Interviewer: The target is a bacterial tautomerase: MPYLQLDTPFTHSVDAKRHLAKRLGEIYSVEMASNVNRLTVAIRELGEGGCWRCGDGEPYPAGILMCDIRIGRSAEKREALAWKLVAACQEILGFTKDNLNLEFTQHAGDEMFHTRYGGLSDEWREGEPDAFDTLAPSPDR

The starting design is a 75-residue minibinder: QTLLEAADDLFDKLKAAGYNTKAADTIYRLKAKVRNGGELTDSEKSQMEAAKAELEAIAAKNQDVKDAYEELMSQ

Backbone model:
Amino acid sequence: MPYLQLDTPFTHSVDAKRHLAKRLGEIYSVEMASNVNRLTVAIRELGEGGCWRCGDGEPYPAGILMCDIRIGRSAEKREALAWKLVAACQEILGFTKDNLNLEFTQHAGDEMFHTRYGGLSDEWREGEPDAFDTLAPSPDR
Amino acid sequence: QTLLEAADDLFDKLKAAGYNTKAADTIYRLKAKVRNGGELTDSEKSQMEAAKAELEAIAAKNQDVKDAYEELMSQ
């Protein structure tokens, strides 16, 4: 199941955070052709001094959005997703192009456990959008 | 999105003028917070005032920054 984790040194209202979680779910569902019920969003307010961009001179307060997803989508799909997720963070929580980055981590399907289905997930399969054709020499799964 | 575009423009003008400051980012973030129903803390109010003072000093010496600052503040 995809997991989005925003680390922020800034303070945000519960309503703004709820709005962002809903918006990120909508974006992810459309862009990745995925059921929104599979997405979890954590918003971690680390407090003043809790999250820094190291920078070339002095460190400055900044956030990071970690996107842990199942392997199988193309780099192009992942980049299109990243632009839209970042834009939502900018609009709703006031990030700019200078103080928010996004990182992907990708994992095999059997590294996901879903309590409702009682087991580990399957690998991404042919017939899903954007098959493995764009990945480095990974075998079909 | 006009607010974010004004902030990005101001940041680009500041960088072109040789300033390495996060004042424009601060103003945008705090205006966005208020727009989305939040209230500024006392610390955030102080940050807003410091960012405005810094940008006003730069704007007095640079017309491109002044124009971009006024646009941001009009949003």

How does it sit on the target?

Designer: Every structure and outcome here is computed, with nothing measured at the bench. The binder lies mainly against the end of a target helix, Q90 to L93, and the loop that follows. From binder helix 1, L4 meets target Q90, D8 and D12 meet K97, and F11 meets D98. From helix 2, D25, Y28, R29 and N36 cover the same stretch, while R29 and K33 reach target F10 and T11 in another loop. Binder K22 rests against target Y60.

Interviewer: With that as the template, what does D25H do in helix 2?

Designer: It underperforms in silico. The aspartate touches and hydrogen-bonds to target T96, although it sits near the like charge of target D98. Histidine removes that charge, but the variant cannot be placed reliably. The short side chain's fit with T96 may matter more than the repulsion.

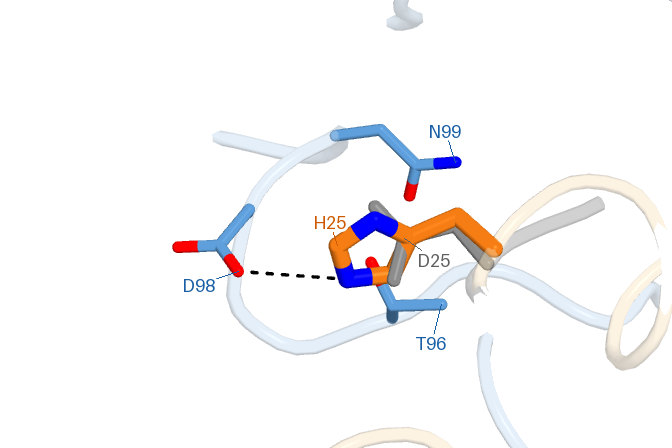
D25H beside target T96, D98 and N99, with the old side chain gray, the new one orange and target residues blue. Throughout, dashed lines are the polar contacts of just the one model drawn; the description keeps to bonds found in a majority of the models.

Interviewer: And R29L, a turn along?

Designer: That comes out behind in the prediction. Arginine lies against target F10 and G94, and with leucine the binding arrangement is uncertain. Leucine could suit an aromatic neighbour, but perhaps lacks the reach or the flat, charged tip.

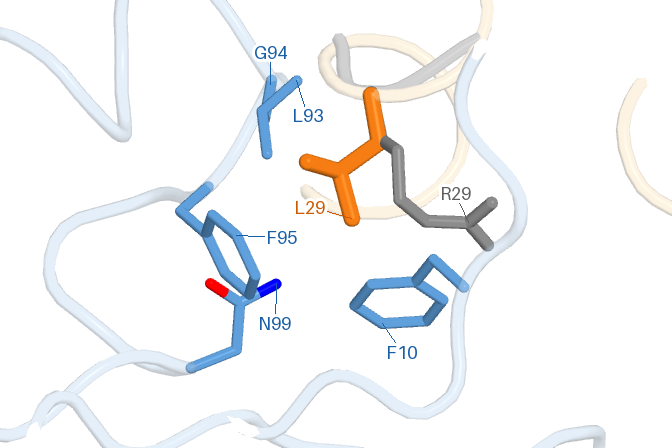
R29L laid onto the earlier design's pose, with target F10 and G94.

Interviewer: What about K22V, in a binder loop?

Designer: The prediction is about level, so lysine stays. It touches target Y60, while valine's placement is unclear, so the contacts don't explain the tie.

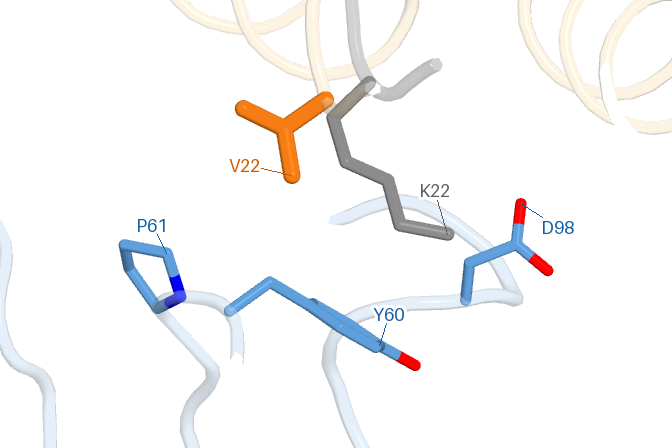
K22V with target Y60, P61 and D98.

Interviewer: How does the charge reversal D8R fare in helix 1?

Designer: It underperforms the template in silico. Aspartate rests against the positively charged target K97. The arginine variant has no dependable pose, but repulsion between positive side chains is a plausible cause.

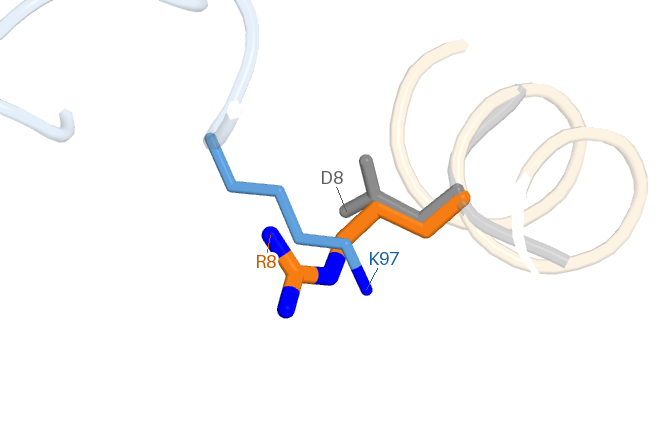
D8R laid onto the earlier design's pose, beside target K97.

Interviewer: What happens with Y28N in helix 2?

Designer: The prediction puts it behind. Tyrosine lies across target Q90 and G94 and hydrogen-bonds to the Q90 backbone. The new contacts are unresolved, but asparagine is probably too short to do both jobs.

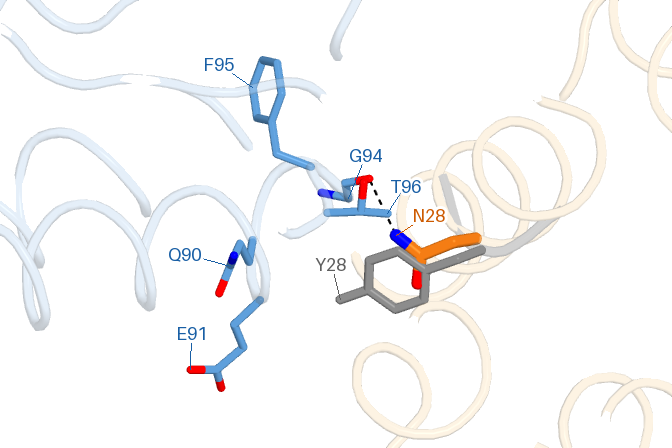
Y28N with target Q90, G94 and F95.

Interviewer: And Y28H, at the same position?

Designer: This also underperforms in silico, with no trustworthy placement. A ring alone is apparently insufficient. Both rounds suggest that tyrosine's length matters for reaching the target backbone at Q90.

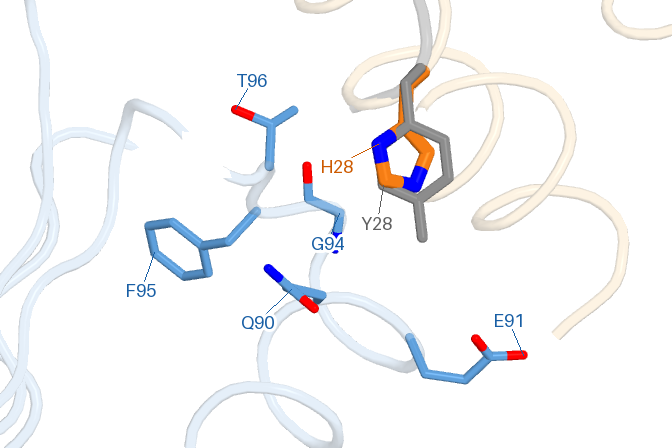
Y28H with target Q90, G94 and F95.

Interviewer: What does A32V do, further along helix 2?

Designer: It outperforms the starting design in silico and becomes the template. Alanine only grazes target G94, whereas valine settles against both L93 and G94. Binder R35 also gains a hydrogen bond to the backbone of target E91. Valine's extra methyl groups likely fill spare room where the target helix ends.

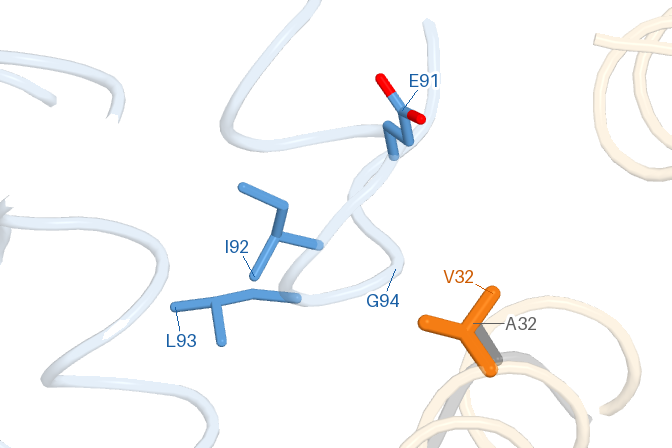
A32V with target E91, I92, L93 and G94.

Interviewer: On that template, how does R29Y do?

Designer: It comes out far behind in the prediction. Arginine's fit against target F10 and G94 gives way to an uncertain pose. Tyrosine might be expected to pair with phenylalanine, but its rigid ring may not fit where a flexible chain does.

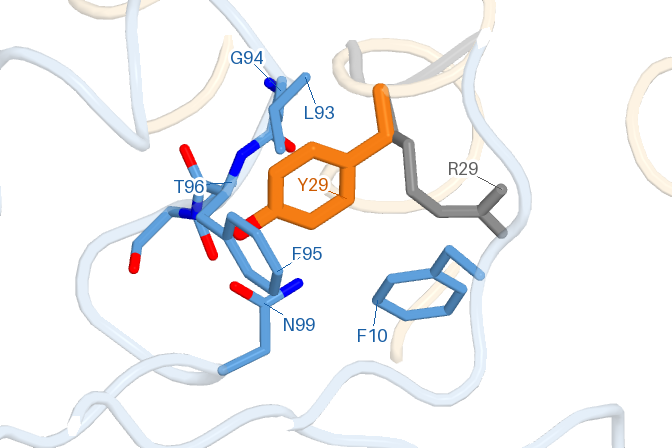
R29Y laid onto the earlier design's pose, with target F10, L93 and G94.

Interviewer: And V32H?

Designer: In silico it underperforms badly, so valine stays. There is no reliable picture of histidine's contacts. I suspect it is too bulky or too polar for the spot valine occupies against target L93 and G94.

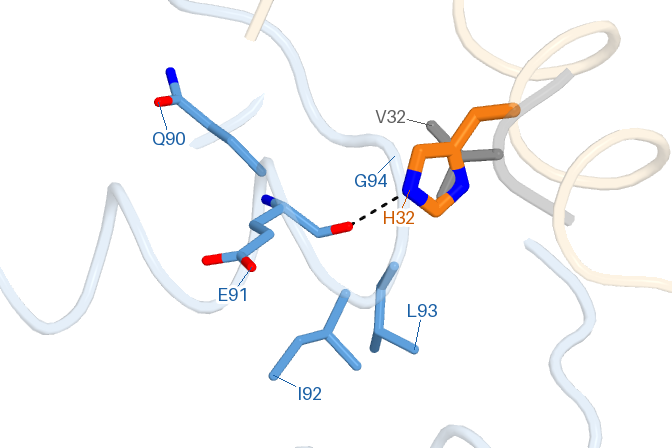
V32H with target residues Q90 through G94.

Interviewer: Back in helix 1, what about F11I?

Designer: This change comes out ahead in the prediction and joins V32 in the template. Phenylalanine leans on target D98, while isoleucine meets T96. Binder K15 gains a salt bridge with D98, and binder Y28 now touches target F95, although binder K33 and E44 lose hydrogen bonds to target T11. Removing the ring may free the acidic D98 for a better-suited partner.

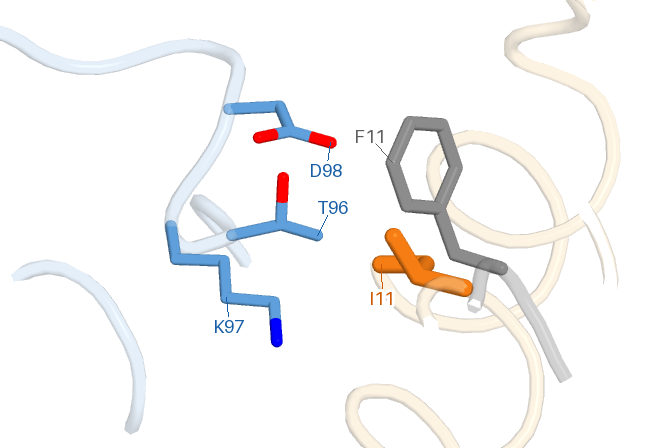
F11I with target T96, K97 and D98.

Interviewer: How does G38E, in a binder loop, turn out?

Designer: It outperforms the template in silico and is carried forward too. Glycine has no lasting contact with the target. Glutamate lies along target H12 and S13 and hydrogen-bonds to the S13 backbone, and binder K33 regains its bond to target T11. A carboxylate is a good acceptor for a backbone NH, so it may anchor this edge of the interface.

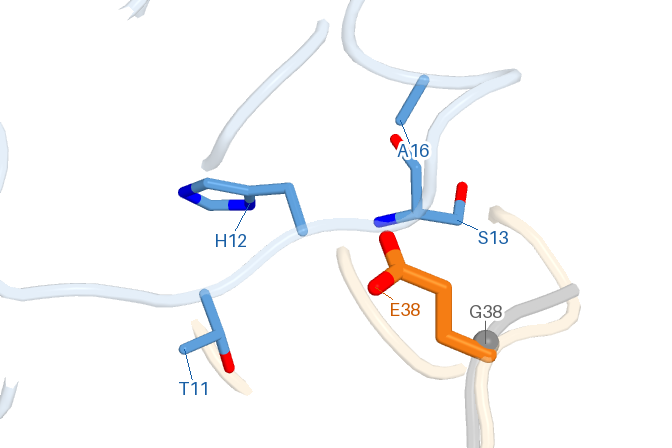
G38E with target T11, H12, S13 and A16.

Interviewer: What follows from E38H?

Designer: The variant falls far behind in the prediction. Histidine still touches and hydrogen-bonds to target S13, but the backbone bond and the H12 contact are gone. Binder V32 also loses target L93, and binder K33 loses its regained bond to T11. The ring seems to unsettle the fit well beyond its own position.

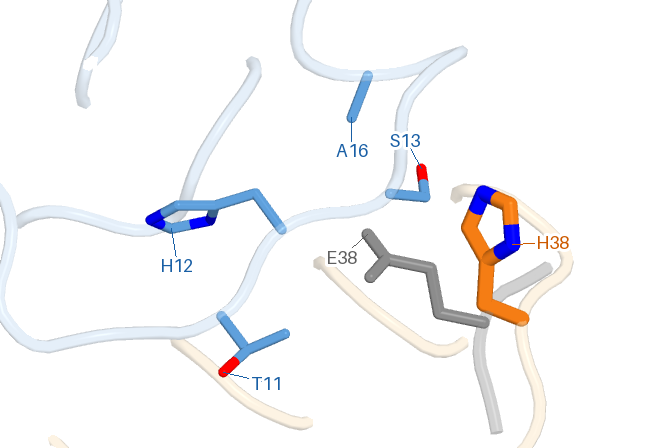
E38H with target T11, H12, S13 and A16.

Interviewer: And I11E in helix 1?

Designer: It underperforms by a wide margin in silico. Isoleucine's contact with target T96 is replaced by a negative charge close to target D98. Binder L4 picks up a contact with T96, but that apparently cannot offset the likely repulsion.

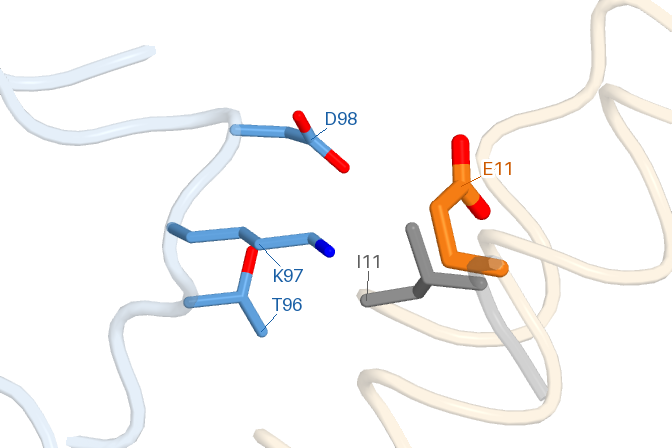
I11E with target T96, K97 and D98.

Interviewer: What does the loop change N20Y do?

Designer: It makes little difference to the prediction, and the template keeps asparagine. Neither side chain holds a consistent contact with the target, which probably explains the tie.

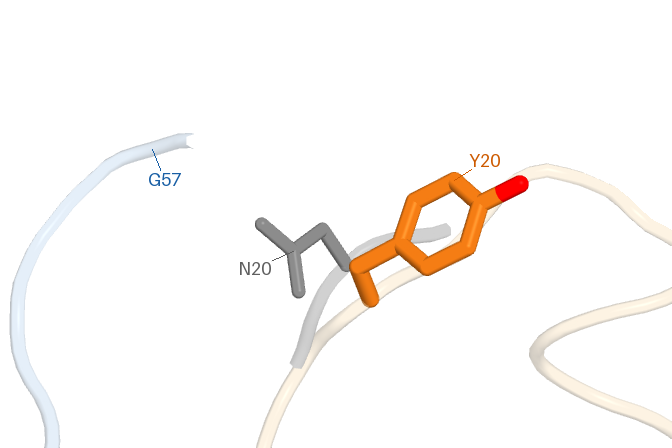
N20Y with target G57.

Interviewer: How about D12L in helix 1?

Designer: Leucine comes out behind in the prediction. Aspartate forms a salt bridge with target K97, whereas leucine finds no stable partner. Losing that charge pair is the likely cost.

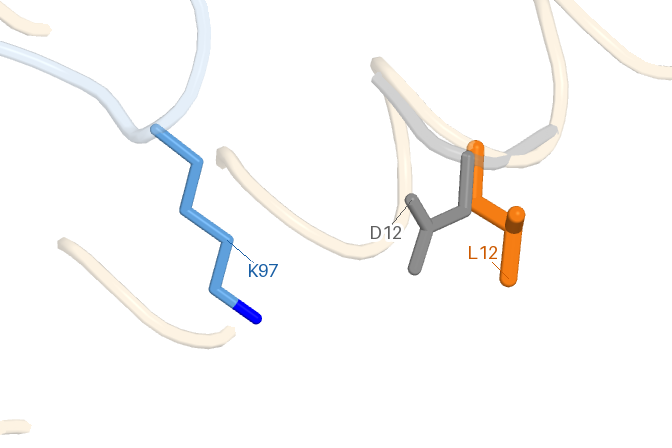
D12L with target K97.

Interviewer: And R29A in helix 2?

Designer: It underperforms heavily in silico, and its pose is in doubt. Alanine presumably cannot span the distance to target F10 and G94. With leucine and tyrosine also behind, arginine's combination of length, flexibility and charge appears to matter, though these rounds don't separate those properties.

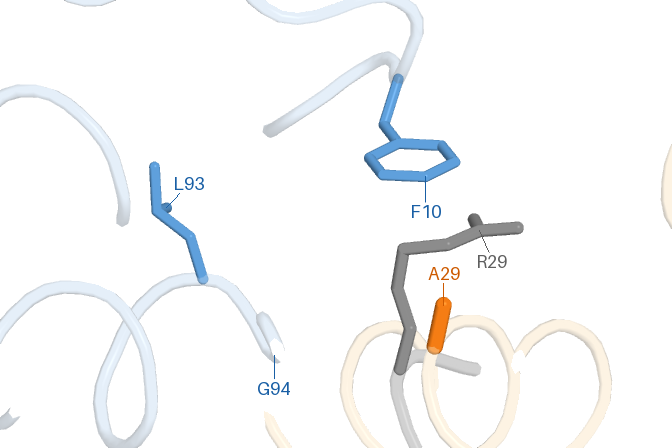
R29A with target F10, L93 and G94.

Interviewer: Which design ranks best overall?

Designer: The one carrying A32V, F11I and G38E: QTLLEAADDLIDKLKAAGYNTKAADTIYRLKVKVRNGEELTDSEKSQMEAAKAELEAIAAKNQDVKDAYEELMSQ

It comes out far ahead of the starting design in the prediction, and its interface is modelled with confidence.

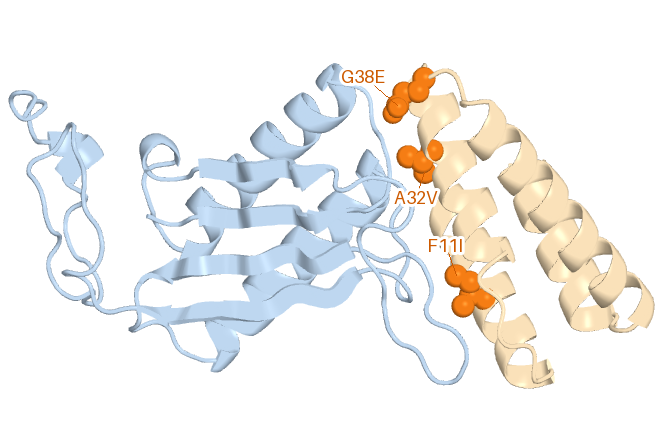
The whole final complex, target pale blue and binder pale orange, with the side chains changed by F11I, A32V and G38E as orange spheres.

Interviewer: So what does this target want from a binder?

Designer: The predictions favor close packing and backbone hydrogen bonds around target Q90 to G94. On binder helix 2, that means tyrosine at 28, arginine at 29 and a compact hydrophobic valine at 32. Binder R35 and N36 bond to the target backbone there as well, though neither is varied.

Along target T96 to D98, they favor binder aspartates at 8 and 12 facing K97, with isoleucine at 11 and aspartate at 25 against T96, and binder K15 pairing with D98. At target T11 to S13, they favor a glutamate at binder position 38 that reaches the backbone, alongside the hydrogen bonds from binder K33.

Binder positions 20 and 22 each tolerate the one change tried. The predictions argue against a positive charge at 8, a negative charge at 11, losing the salt bridge at 12, shortening 28, replacing the arginine at 29, or putting histidine at 25, 32 or 38.